# Editing a minibinder against an NlpC/P60 domain

Our starting design is a 77-residue minibinder that lays its second and third helices against an NlpC/P60 domain-containing protein from Spirosomataceae. Every structure and every change in binding here is computed, and none has been checked by experiment.

The target: MYGQKAYSPRVFVKECKKYIGTPYKFGGNDQRGIDCSGVICNAFSTFDIKIPRVSHQQAETFRTLKKLEKARKGDLVYFKTSGSRINHTGVIVKKKGKRKILFLHASTSGGVRIDDLASDYWKNKFVKVTRPIEYHRSK

The starting binder: QNEEEREELRRLKRRARRLYREFRRNFGRESRRSRGLQSFYLHFLVLSDDPDDFREDMEIFAANLRRFRRRARRRRQ

Backbone model:
């Protein structure tokens, strides 16, 4: 029994939610201003897990799920909002069936907020979903 | 059992609605911080079906609101 916090998707998401309402700032790292990949980095740092700072590199860090319907709370979602490369990321915070997949991200226009992946805008920008760390109680 | 959980969730949602209305009165509807907290309320807290998840999210919402209020005070003349 060590004093360190073991990784938990629930706790990871809770750490991300602390940023809701924070304004967008490219390269930002705190509650005064933060960008999409910065939220993810900061939440992982509470578990002493280091990941790449930029979204397109984060997209290559963890296992890609074959089917979006297999996604769950704590999985990371990646988008192309402009150009040909992944440039935006978020974290799934709630999933109700196949039609309602809520994710948290730092929006350039709205700051850190929750949006629905099933909306036409985000569905059309979606590239892939990854699972950061496999959680296995029996192992 | 199910009815008890449903009533608890209804009560918690009434509390969240009161906090959110207070927030909207004091800080306006259209600021970037208002949109973030609004999205949290409208898309997540309203749709929650589990009282334990709701309680946790209420604590986070309240903490975010306190931080938002502190920043608003610092920006005032």
């Amino acid at each position: 029994m060590y004093g360190q916090k073991a990784y938990s998707p629930r706790v990871f998401v809770k750490e991300c939610k602390k940023y809701i309402g924070t304004p967008y700032k490219f390269g930002g790292n705190d509650q005064r201003g933060i960008d999409c990949s910065g939220v993810i980095c900061n939440a992982f740092s509470t578990f002493d897990i280091k990941i790449p700072r930029v979204s397109h590199q984060q997209a290559e860090t963890f296992r890609t799920l074959k089917k979006l319907e297999k996604a769950r709370k704590g999985d990371l979602v990646y988008f192309k909002t402009s150009g040909s490369r992944i440039n935006h990321t978020g974290v799934i915070v709630k999933k109700k069936g196949k039609r309602k997949i809520l994710f948290l991200h730092a929006s350039t226009s709205g700051g850190v907020r929750i949006d629905d992946l099933a909306s036409d805008y985000w569905k059309n920008k979606f590239v892939k979903v990854t699972r950061p760390i496999e959680y296995h109680r029996s192992k | 059992q199910n009815e008890e959980e449903r009533e608890e969730l209804r009560r918690l949602k009434r509390r969240a609605r009161r906090l959110y209305r207070e927030f909207r009165r004091n800080f306006g509807r259209e600021s970037r911080r208002s949109r973030g907290l609004q999205s949290f309320y409208l898309h997540f807290l309203v749709l929650s079906d589990d009282p334990d998840d709701f309680r946790e999210d209420m604590e986070i919402f309240a903490a975010n609101l306190r931080r938002f209020r502190r920043r608003a005070r610092r920006r005032r003349q």

On helix 2, F40 rests against the target's I20 and I114, and S39 hydrogen-bonds to the backbone of that same I114. In the following loop and helix 3, D49, E56 and D57 form salt bridges with the target's K96, R10 and K17, respectively.

## 1. S39D and D57E

Is the S39D, D57E mutant a stronger or weaker binder than the starting design? Far weaker, by prediction. S39 bonded to the backbone of target I114, and D57 paired with target K17. The mutant cannot be placed reliably, so contacts cannot tell us which edit does the harm. We keep neither.

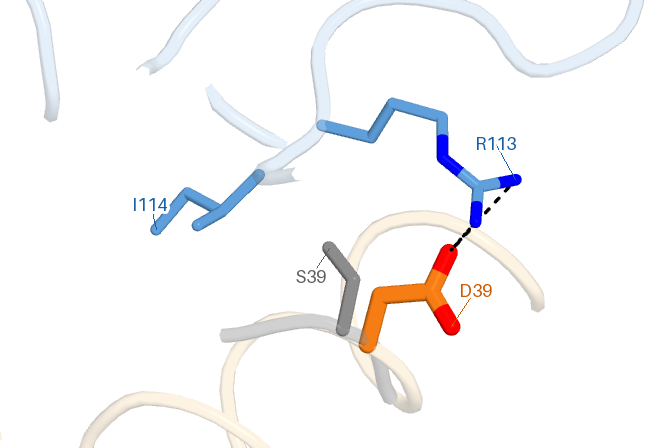
S39D beside target R113 and I114, with the old side chain gray, the new one orange and target residues blue. Dashes in these pictures mark polar contacts in a single prediction; the text goes by what most predictions agree on, which may be fewer bonds.

## 2. L47Y and S48D

Is the L47Y, S48D mutant likely to gain or lose affinity? A gain is predicted. In the loop, S48 only grazed target K94, whereas D48 forms a salt bridge with it. Position 47 trades contact with target K100 for a hydrogen bond from its backbone to target K96. An acid plausibly suits this lysine-rich patch, though either edit may help. This becomes the best design so far.

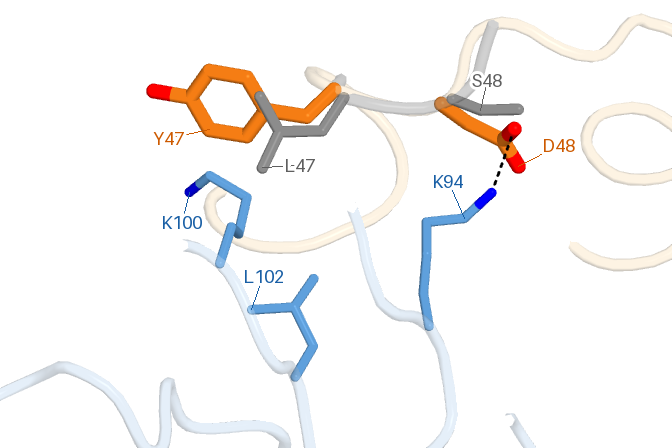
L47Y and S48D near target K94, K100 and L102.

## 3. E56F and D57R

Do E56F and D57R weaken binding? Yes, the predicted loss is large. On helix 3, E56 paired with target R10 and K14, and D57 with target K17. No trustworthy pose emerges, but removing both acids and facing this positive patch with arginine probably turns attraction into repulsion.

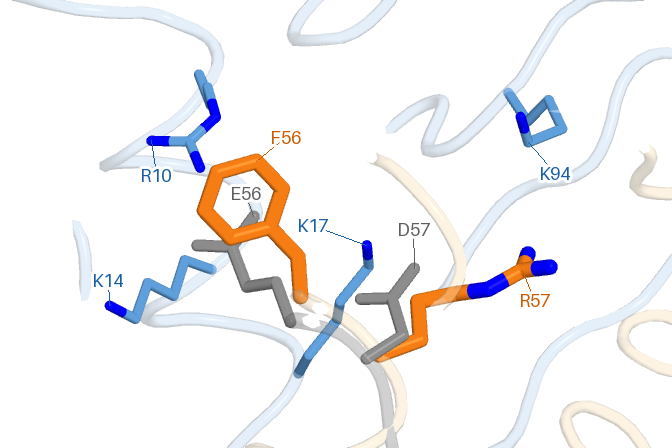
E56F and D57R laid onto the earlier pose, by target R10, K14, K17 and K94.

## 4. R32P, D52E and N64L

Do R32P, D52E and N64L raise, lower or preserve binding? They are predicted to raise it. Position 32 on helix 2 moves from target G110 to target P23. On helix 3, N64 bonded to the backbone of target K17 and I20; L64 instead leans on that isoleucine. Position 52 makes no lasting contact either way. Better nonpolar fit may explain the gain, and all three edits join the best design so far.

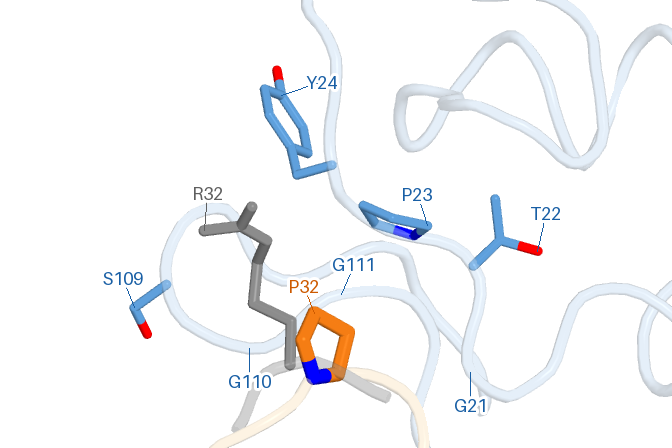
R32P among target G21 to Y24 and S109 to G111.

## 5. Y47F and D49E

Do Y47F and D49E make this a weaker binder? Yes, weaker in the model. Y47 only brushed target K17 and K94, and F47 settles against target K96. But E49 loses the salt bridge D49 made to target K94, and binder D48 loses its current partner, target K96. Perhaps the longer acid fits this loop less well.

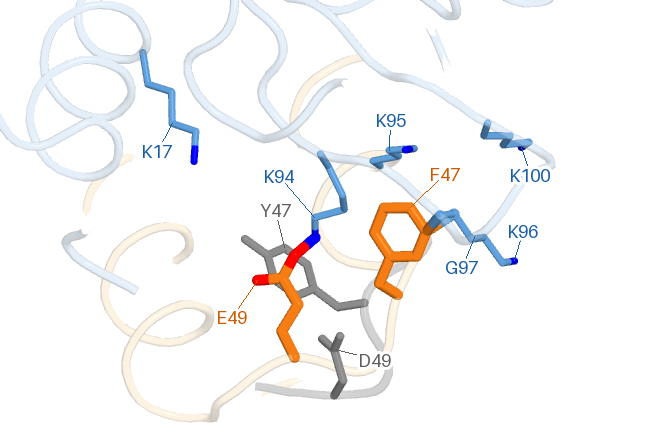
Y47F and D49E near target K17, K94, K96 and K100.

## 6. P32Y and F68I

Say we build in P32Y and F68I: gain, loss or no real change? A predicted loss. Y32 keeps proline's contact with target P23 and also reaches target S109 to G111. On helix 3, I68 gives up a faint touch on target I20 and G21, while binder D49 loses its salt bridge. Covering more surface need not improve a design.

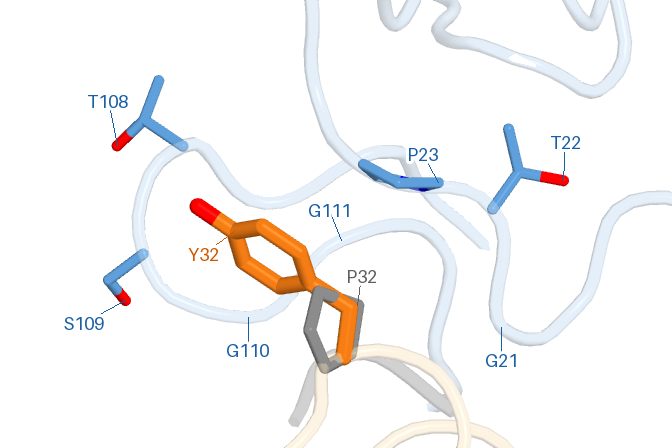
P32Y beside target G21 to P23 and T108 to G111.

## 7. F40N and D53E

Is the F40N, D53E mutant stronger or weaker than the best design so far? Much weaker, as computed. N40 bonds to the backbone of target I114 but gives up the ring's packing against target I20 and I114, and the pose shifts. E53 gains a salt bridge to target K73, where D53 only skimmed target R10. The lost hydrophobic contact probably outweighs these polar gains.

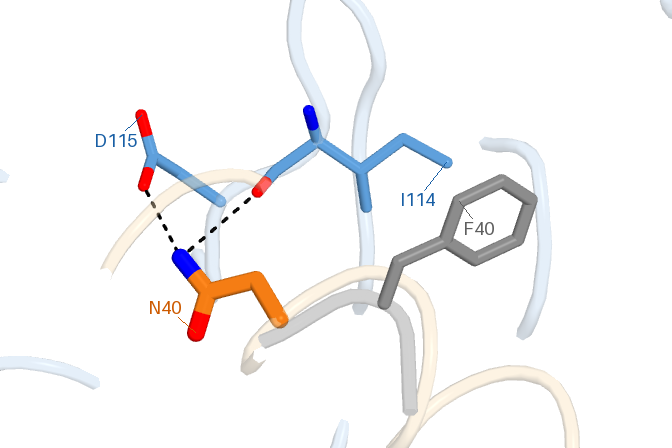
F40N by target I114 and D115, with the old binder laid onto the new pose.

## 8. F40A and R67K

Should F40A with R67K gain or lose affinity? It is expected to lose a great deal. K67 retains arginine's hydrogen bond to target Q31, while A40 still touches target I20 but no longer reaches I114. Neither mutant at position 40 isolates that edit, yet both suggest that a large nonpolar group must span these isoleucines.

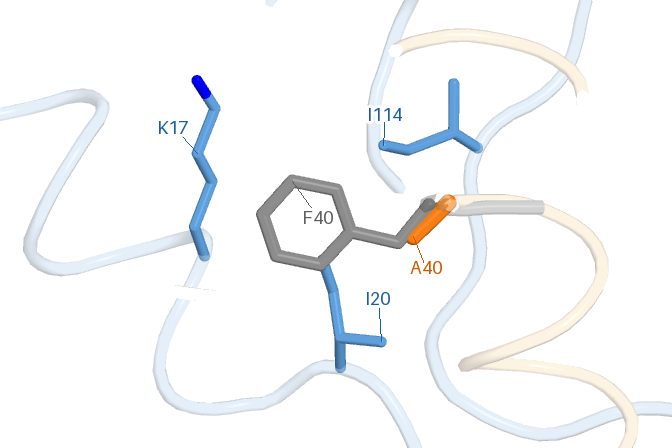
F40A with target K17, I20 and I114.

## 9. G36M and V46Q

Do G36M and V46Q weaken binding? Yes, sharply, in the prediction. M36, like the glycine, only skirts the target around V112 and R113, and Q46 loosens valine's contact with target K100. Binder P32, S39 and H43 also lose packing, so added bulk may disturb how helix 2 sits.

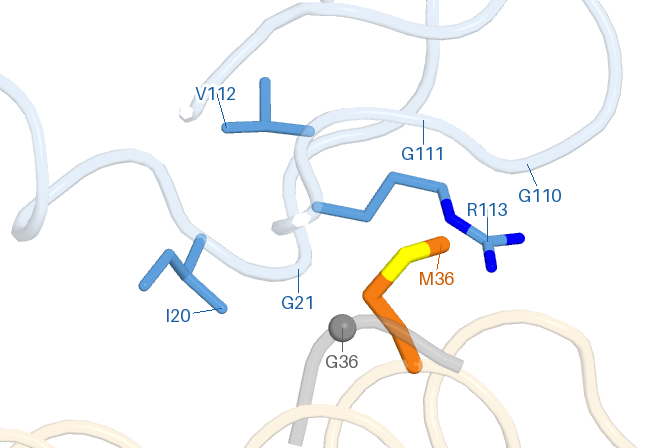
G36M near target I20, G21 and G110 to R113.

## 10. R33F and R71W

Do R33F and R71W raise, lower or preserve binding? They lower predicted binding greatly. R33 hardly met target G21, whereas F33 lies against it and adds a backbone-to-backbone hydrogen bond. W71 loses a marginal contact with target Q31, and binder Y47 gains contacts with target K100 and L102. These contacts do not explain the drop.

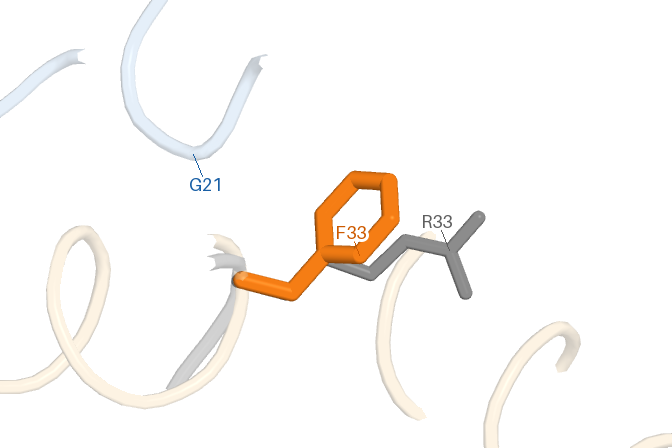
R33F next to target G21.

## 11. R35E, L37M and V46D

Do R35E, L37M and V46D make a weaker binder? No, predicted binding is about unchanged. E35 turns a like-charge encounter with target R113 into a salt bridge, M37 grazes target I20 as leucine did, and D46 loses valine's contact with target K100. A benefit and a cost may cancel. We carry none of these forward.

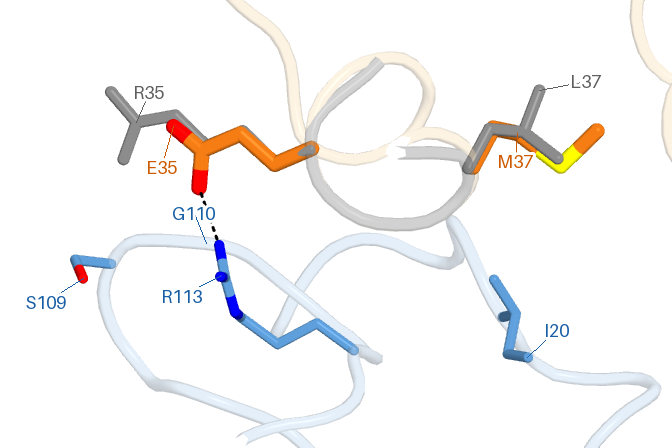
R35E and L37M with target I20, S109, G110 and R113.

## 12. Y47Q, D53K and F68M

Suppose we make Y47Q, D53K and F68M: gain, loss or no real change? A loss, as modelled. Q47 replaces light contacts with hydrogen bonds to target K94, K96 and K100, but K53 and M68 lose what little contact their predecessors had. Binder H43 also leaves target K94 and I114. An added lysine may be unwelcome near so positive a surface.

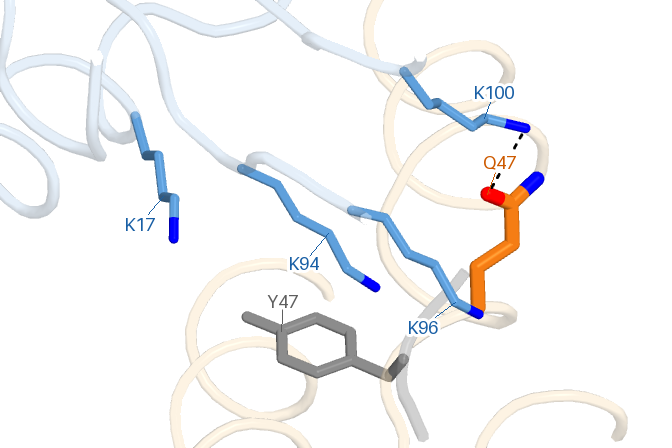
Y47Q among target K17, K94, K96 and K100.

## 13. R67L and F68W

Is the R67L, F68W mutant a stronger or weaker binder? Weaker, by prediction. W68 meets target G21 more fully than phenylalanine did, but leucine's side chain cannot make arginine's hydrogen bond to target Q31. That polar link seems to be worth more than the added packing.

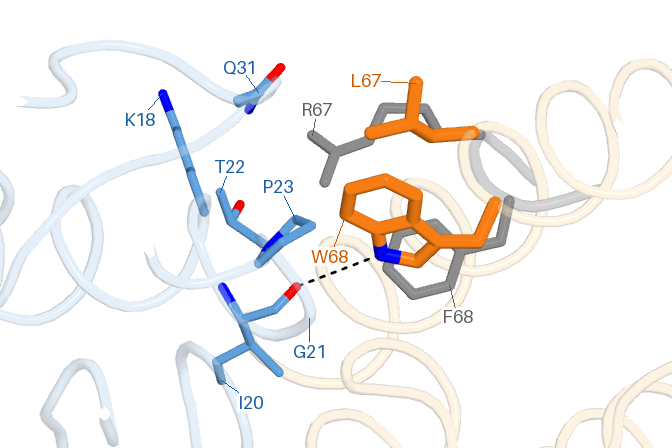
R67L and F68W near target K18, I20 to P23 and Q31.

## 14. S39P and V46I

Is the S39P, V46I mutant likely to gain or lose affinity? A large loss is expected. P39 lacks serine's hydrogen bond to the backbone of target I114, and I46 drops valine's contact with target K100. Proline this far into helix 2 may also distort it, which would fit binder H43 losing packing.

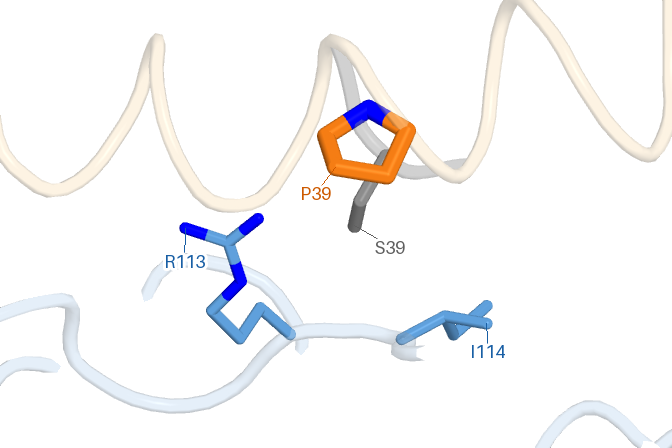
S39P beside target R113 and I114.

## 15. R33Y and D49H

Do R33Y and D49H weaken binding? Yes, the computed loss is large. Y33 turns a glancing contact with target G21 into packing and a backbone hydrogen bond, as F33 did. H49 touches target K94 without aspartate's salt bridge. Both mutants with a ring at 33 fare badly, hinting that arginine suits it better, though each carries another edit.

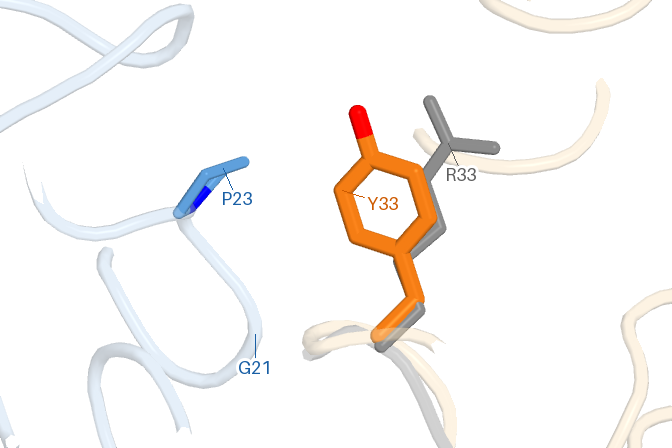
R33Y with target G21 and P23.

## 16. P32S, V46R and D53E

Do P32S, V46R and D53E raise, lower or preserve binding? They lower it in the model. S32 stays on target P23 and bonds to the backbone of target G21, while E53 again finds target K73. R46, however, loses valine's contact with target K100, possibly through repulsion, and binder I60 parts from target K14.

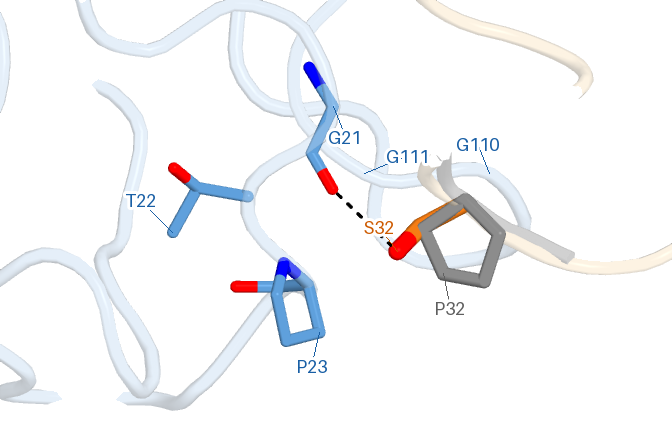
P32S near target G21 to P23, G110 and G111.

## 17. V46E and D57H

Do V46E and D57H make a weaker binder? Yes, far weaker as predicted. H57 reduces the salt bridge with target K17 to a hydrogen bond, E46 leaves target K100, and binder D48 and D49 lose their bridges. Since an acid at 46 was tolerated in mutant 11, suspicion falls mainly on D57H.

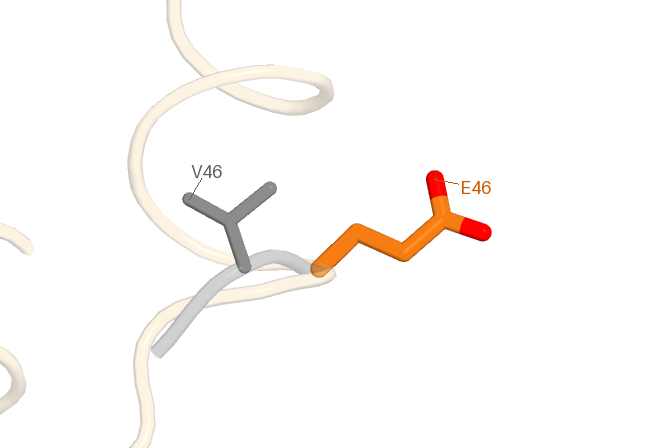
V46E with the old binder laid onto the new pose and no target residue near enough to draw.

## 18. L37D and F68L

Say we introduce L37D and F68L: gain, loss or no real change? A large predicted loss. L37 and F68 both only brushed target I20, and the mutant has no dependable pose, so contacts offer no explanation. One possibility is that a charge at 37 upsets the binder's own hydrophobic packing.

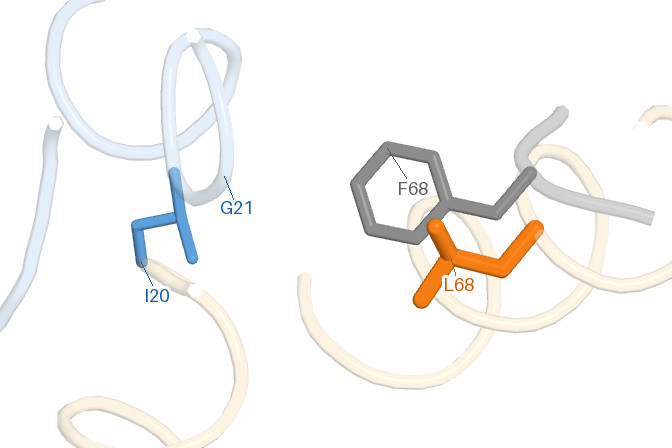
F68L laid onto the earlier pose, beside target I20 and G21.

## 19. S39N and F44M

Is the S39N, F44M mutant stronger or weaker than the best design so far? Stronger, by prediction. N39 keeps the bond to the backbone of target I114 and now lies against target R113. Neither F44 nor M44 holds a steady contact, but binder R33, F40 and Y47 gain contacts with target Q31, K17 and K100, respectively. Helix 2 may sit better, even though binder D48 and D49 lose their previous pairings. We keep both edits.

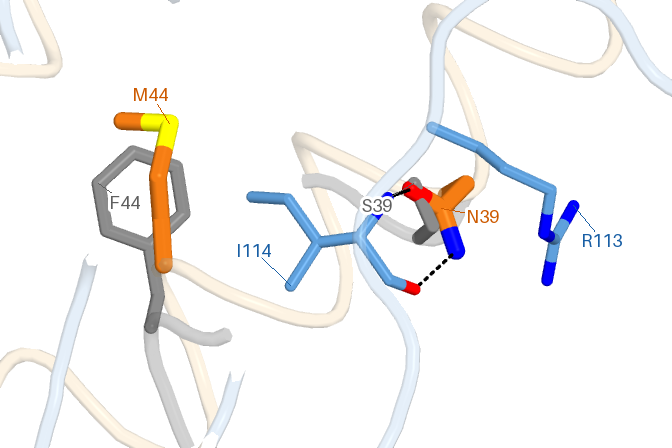
S39N and F44M with target R113 and I114.

## What does this target want?

Mutant 19 is the best design overall, predicted to bind far better than the start. It carries R32P, S39N, F44M, L47Y, S48D, D52E and N64L.

The final binder: QNEEEREELRRLKRRARRLYREFRRNFGRESPRSRGLQNFYLHMLVYDDDPEDFREDMEIFAALLRRFRRRARRRRQ

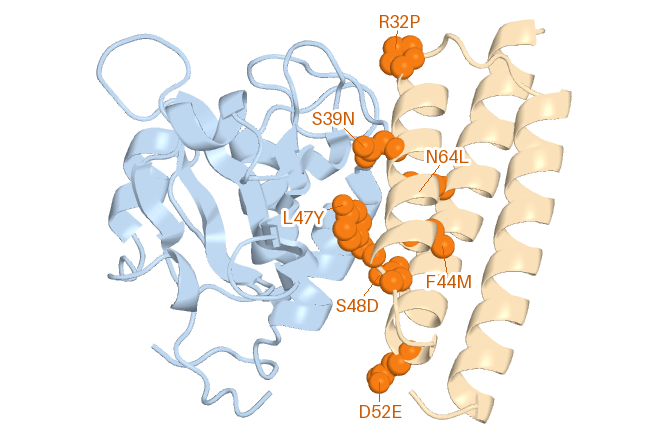
The final complex, with the target pale blue, the binder pale orange and side chains that differ from the start as orange spheres.

Because the edits came in groups, each preference is an inference. The predictions favor a nonpolar center: a large ring at binder position 40 across target I20 and I114, supported by I60 and L64, with H43 and Y47 against target L102. They favor a neutral hydrogen-bonding side chain at 39 for the backbone of target I114, arginines at 33 and 67 for target Q31, and proline at 32.

Around that center, they favor acids facing the target's positive charges. In the final model, binder D48 and D53 pair with target K94, D49 with target K96, E56 with target R10 and K73, and D57 with target K17.

They argue against shrinking binder F40, removing the acids at 56 and 57, or placing a ring at 33, bulk at 36, an acid at 37 or proline at 39.